Scientist: The target is a class A beta-lactamase catalytic domain-containing protein from Streptomyces.

Target sequence: MDNALTRLLEPIRARSGTQVSVAVLEPRTGRRMVYGSQTHITASVAKVNILAALLLRAQREGRSLTPWETSTAASMIQSSDNDSAGALWQRIGGGPGLSAANKVLGLTSTQAGPGTHWGLTRTTAADQLALLKTVFAGRSPLGEASRHLIQTFMGRIDTDQDWGISAEGSRWQLKNGWLQRSQSQRWTINSMGRVEAHGSTFYVVVLSHGSPSMAHGISTVERAARTAVHALRSTAPPVSPILH

Starting minibinder sequence: MLTEREQAERLIEELERDVAEAERRSAEQGGPSVGDFLSPGQDALYKLLLRGYKLKKKYPGFAPRAQAVLREIIAILVKYFGVPEEQLADWLE

All structures and binding outcomes here are computed predictions rather than measurements.

Should the binder's D43R variant bind worse than the starting design?

Colleague: No, it is predicted to bind better. In the binder's second helix, D43 hydrogen-bonds to target W178. Arginine instead lies against that ring and hydrogen-bonds to the backbone of target S80, while binder L38 and Y46 also reach W178. Better coverage of the tryptophan may outweigh the nearby positive charge of target K47. D43R is kept.

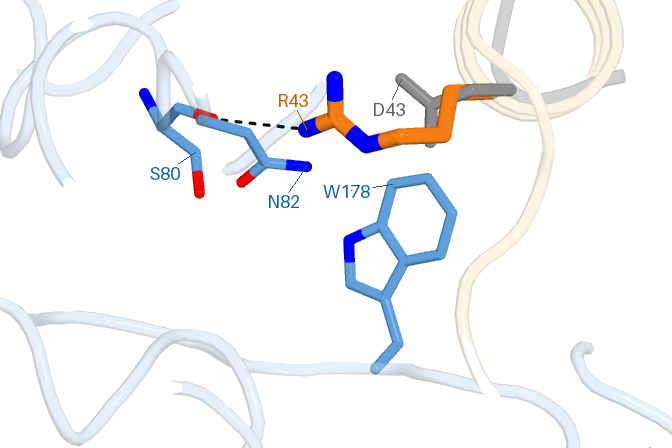
D43R near target S80, N82 and W178, with the old side chain gray, the new one orange and target residues blue. Throughout, dashed lines are the polar contacts of just the one model drawn; the text counts only contacts that most of the models share.

Scientist: Does R43P retain less affinity than the best design so far?

Colleague: Yes, far less is predicted. There is no reliable bound arrangement from which to read contacts. Proline lacks arginine's reach toward target S80 and W178, and may also disturb the helix. R43 stays.

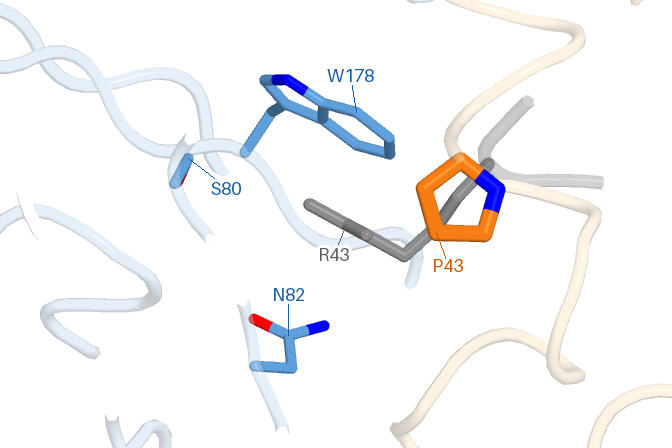
R43P with target S80, N82 and W178.

Scientist: Does Q87M strengthen binding?

Colleague: No, predicted binding gets weaker. Q87, in the binder's fourth helix, hydrogen-bonds to target Q180, whereas methionine rests against target Q185. Binder K47 and L50 also lose touch with target D160. Nonpolar contact seems a poor exchange for that hydrogen bond, so Q87 stays.

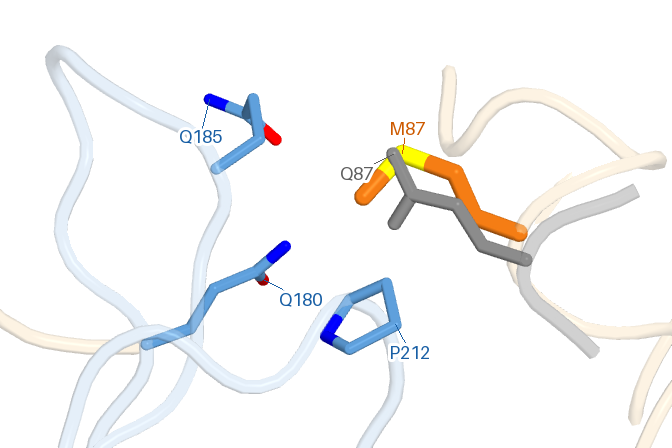
Q87M with target Q180, Q185 and P212.

Scientist: What's the verdict on D36Q?

Colleague: Neutral, with predicted binding about unchanged. D36, in a binder loop, forms a salt bridge with target R181 and a hydrogen bond to the backbone of target S182. Glutamine hydrogen-bonds to R181 and pairs with S182 backbone to backbone. The charge appears dispensable, but the substitution is not carried forward.

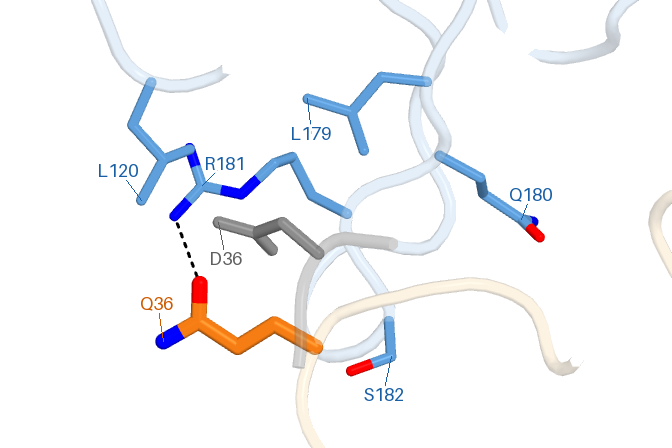
D36Q with target L120, L179, Q180, R181 and S182.

Scientist: Which better describes R43W, a stronger binder than the best design so far or a weaker one?

Colleague: A much weaker one, by prediction. The complex has no dependable pose, so contacts cannot explain the drop. A bulky, rigid ring may not fit where flexible arginine lies along target W178. R43 remains.

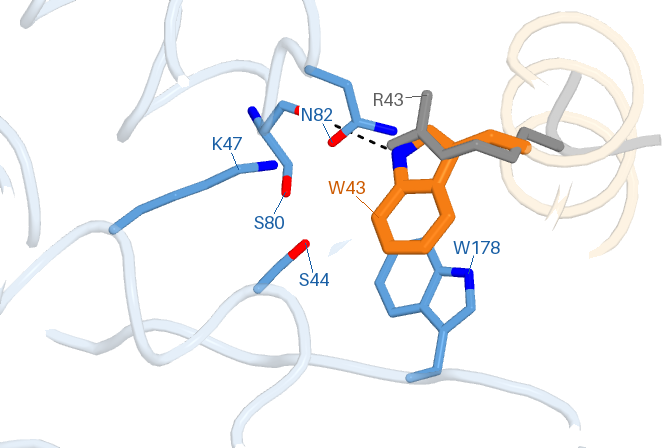
R43W with target S44, K47, S80, N82 and W178.

Scientist: Would D36Q together with D90T hurt how this binder sticks?

Colleague: Yes, the pair is predicted to hurt. Q36 keeps only its backbone bond with target S182. In the fourth helix, D90 hydrogen-bonds to target S213, but threonine merely grazes S213 and A215. Since D36Q alone is neutral, suspicion falls on D90T or the combination. Neither is kept.

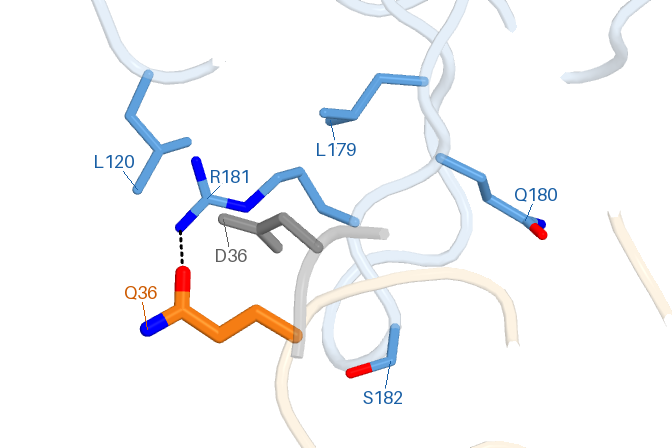
D36Q with target L120, L179, Q180, R181 and S182.

Scientist: Should D36L bind worse than the best design so far?

Colleague: No, it should bind better, according to the prediction. Leucine gives up the salt bridge with target R181 and only brushes target L120, Q180, R181 and S182, although its backbone bonds to S182. These contacts don't explain the gain well. Perhaps leucine is cheaper to withdraw from water than aspartate. D36L joins D43R.

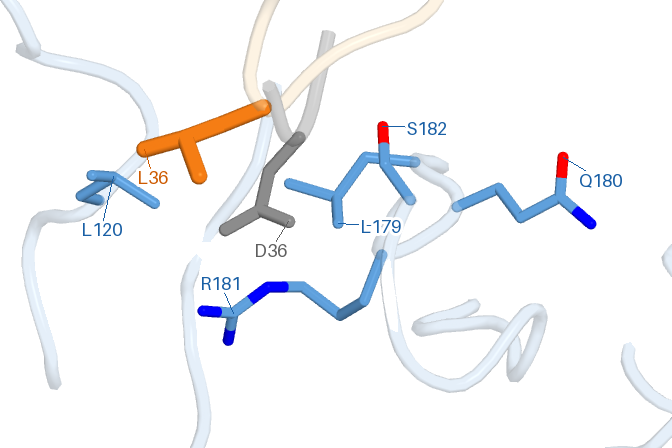
D36L with target L120, L179, Q180, R181 and S182.

Scientist: Does K54T retain less affinity?

Colleague: No, it is predicted to hold more. K54, in the second helix, forms a salt bridge with target D162 and a hydrogen bond to the backbone of target T159. Threonine keeps the hydrogen bond and settles against target D162 and W163. Binder L50 gains contact with target D160 and W178, and binder Y53 with target I218. The shorter side chain may let the helix sit closer. K54T is carried forward.

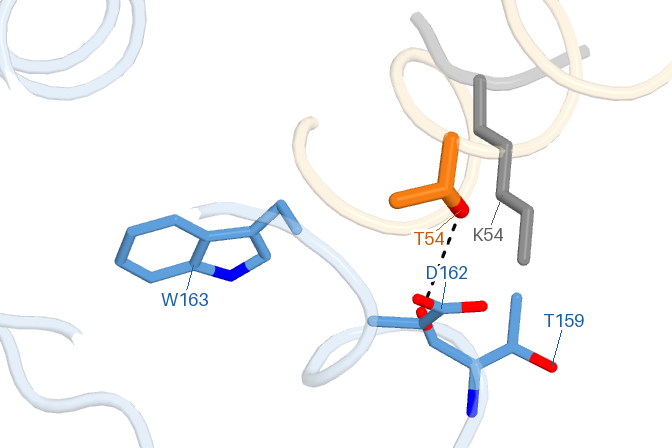
K54T with target T159, D162 and W163.

Scientist: Do G35S and L36Y together strengthen binding?

Colleague: No, modelled binding weakens. Both loop residues lose their backbone hydrogen bonds to target S182. Tyrosine does lean on target L120 and R181 and hydrogen-bond to R181, but binder T54 loses its bond to target T159 and its contact with target W163. The loop's backbone fit may matter more than added side-chain contact, though neither substitution can be blamed alone. Both are dropped.

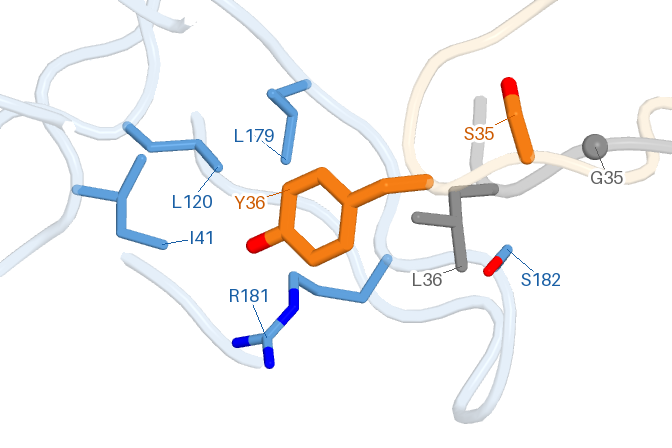
G35S and L36Y with target I41, L120, L179, R181 and S182.

Scientist: What's the verdict on T54D?

Colleague: Strongly unfavourable, with far weaker predicted binding. Threonine's contacts with target T159, D162 and W163 vanish, and aspartate finds no lasting partner. Binder Y53 also lets go of target I218 and E222, and binder W91 of I218. Repulsion from target D162 is a likely cause, since positive lysine and neutral threonine are both accommodated. T54 stays.

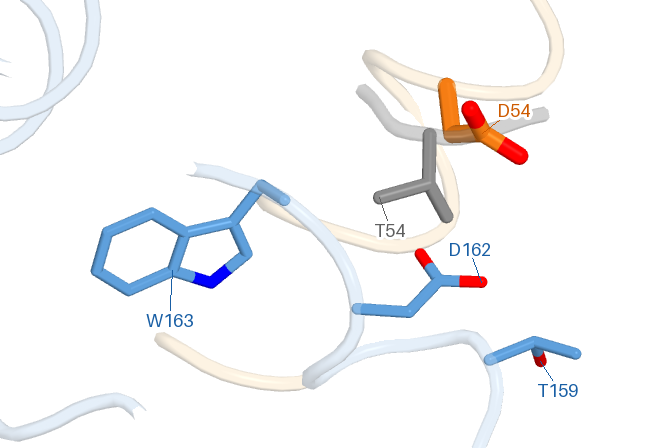
T54D with target T159, D162 and W163.

Scientist: Is R43Y a stronger binder than the best design so far, or a weaker one?

Colleague: A weaker one in the prediction. Tyrosine lies against target W178, as arginine does, and adds a hydrogen bond to target N82, so the contacts don't account for the loss. Arginine's combination of length, flexibility and charge may suit this spot better than any alternative tried. R43 is retained.

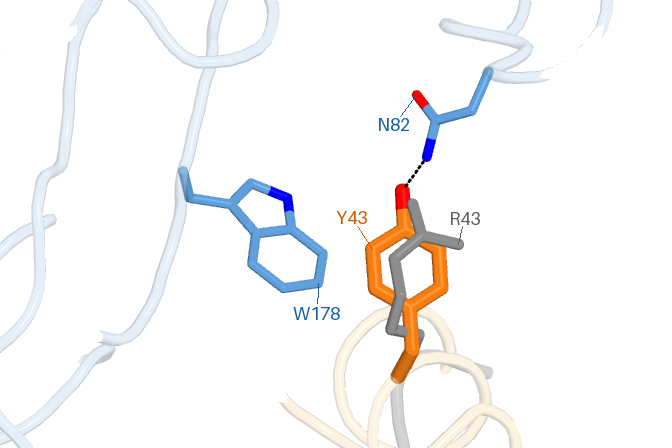
R43Y with target N82 and W178.

Scientist: Would Y53R with Q67N hurt binding?

Colleague: No, the pair is expected to help. Y53, in the second helix, touches target I218 and hydrogen-bonds to target E222, while arginine forms a salt bridge with E222. Position 67, in the third helix, has no stable target contact either way. Binder D90 gains target A215, though binder T54 loses target W163 and binder W91 loses I218. The salt bridge is a plausible explanation, but neither substitution is tested alone. Both are kept.

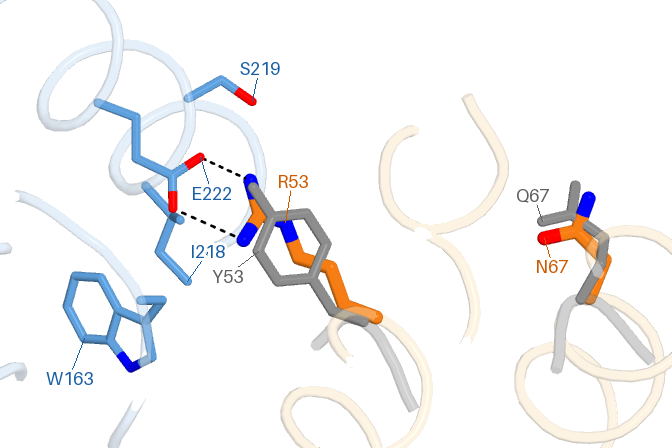
Y53R and Q67N with target W163, I218, S219 and E222.

Scientist: Should A89R bind worse than the best design so far?

Colleague: No, it is predicted to bind about the same. At this position in the fourth helix, neither alanine nor arginine engages the target steadily, which probably explains the indifference. A89 stays.

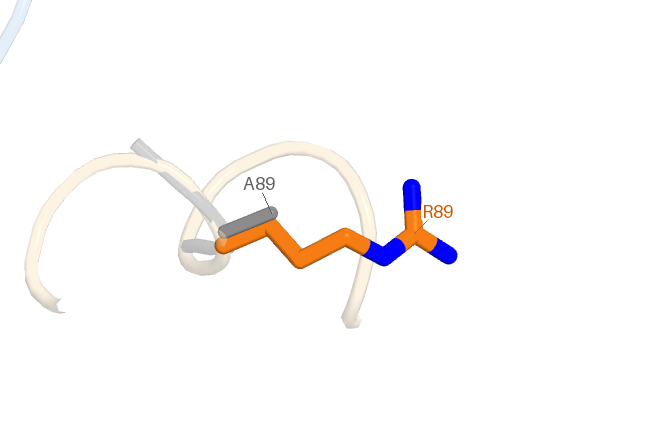
A89R, with no target residue close enough to be drawn.

Scientist: Does D90L retain less affinity?

Colleague: No, computed affinity is about the same. Leucine forfeits the hydrogen bond to target S213, keeps contact with target A215 and adds target H216. Elsewhere, binder K47 forms a salt bridge with target D160, and binder F37 and L55 reach target R181 and T159, respectively. These gains may offset the lost bond, unlike in the design containing T90. D90 is retained.

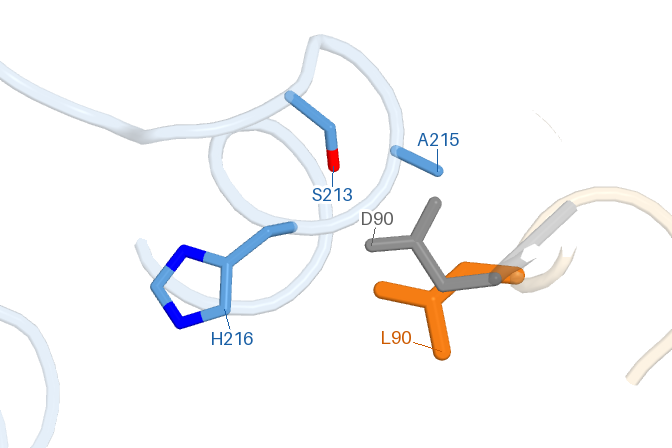
D90L with target S213, A215 and H216.

Scientist: Does K57E strengthen binding?

Colleague: No, predicted binding gets weaker. K57, in the second helix, forms a salt bridge with target E222. Glutamate has no persistent contact and presumably repels E222. Binder L38 and K47 gain contact with target W178, apparently too little to compensate. K57 stays.

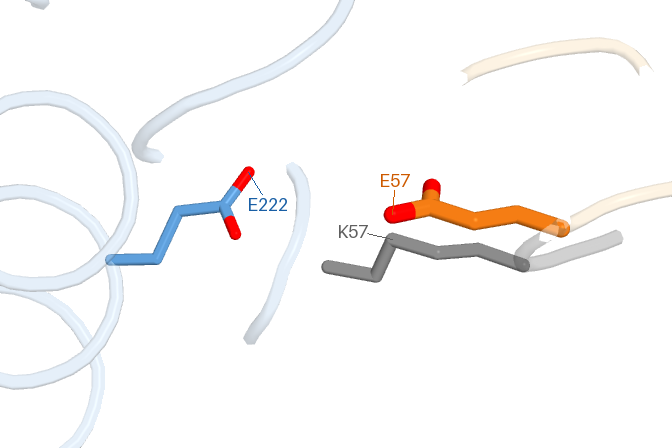
K57E with target E222.

Scientist: Which design is best overall?

Colleague: The one carrying D36L, D43R, Y53R, K54T and Q67N. It is predicted to bind far better than the start, with a confidently modelled interface.

Final sequence: MLTEREQAERLIEELERDVAEAERRSAEQGGPSVGLFLSPGQRALYKLLLRGRTLKKKYPGFAPRANAVLREIIAILVKYFGVPEEQLADWLE

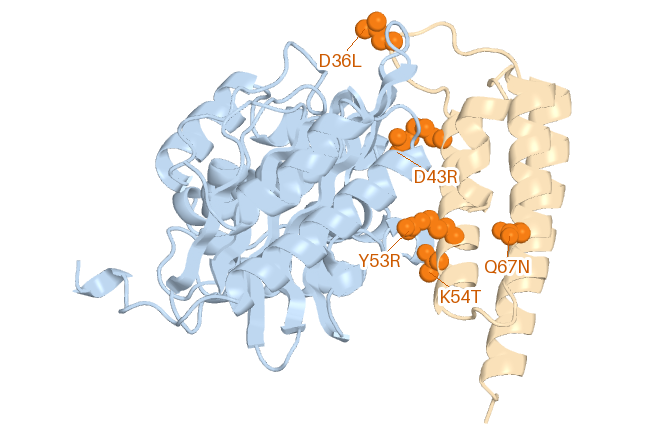
The final complex, with the target pale blue, the binder pale orange and side chains that differ from the start as orange spheres.

Scientist: What does this target want from a binder?

Colleague: The predictions favour large nonpolar side chains at the core. Binder L38, Y46, L50 and W91 together cover target W163, W178, W187, M214 and A215, although none of those binder positions is varied here. Beside them, position 43 does best with arginine along target W178, and position 54 with small, neutral threonine by target T159. Positive side chains at binder 53 and 57 pair with target E222.

In the loop, the predictions favour binder G35 and L36, whose backbones bond to target S182, with no need for a salt bridge to target R181. Binder 87 prefers glutamine to methionine, and binder 90 accepts aspartate or leucine.

They disfavour proline or aromatic rings at binder 43, negative charges at 54 and 57 near the target's acidic residues, and the pairs G35S with L36Y and D36Q with D90T.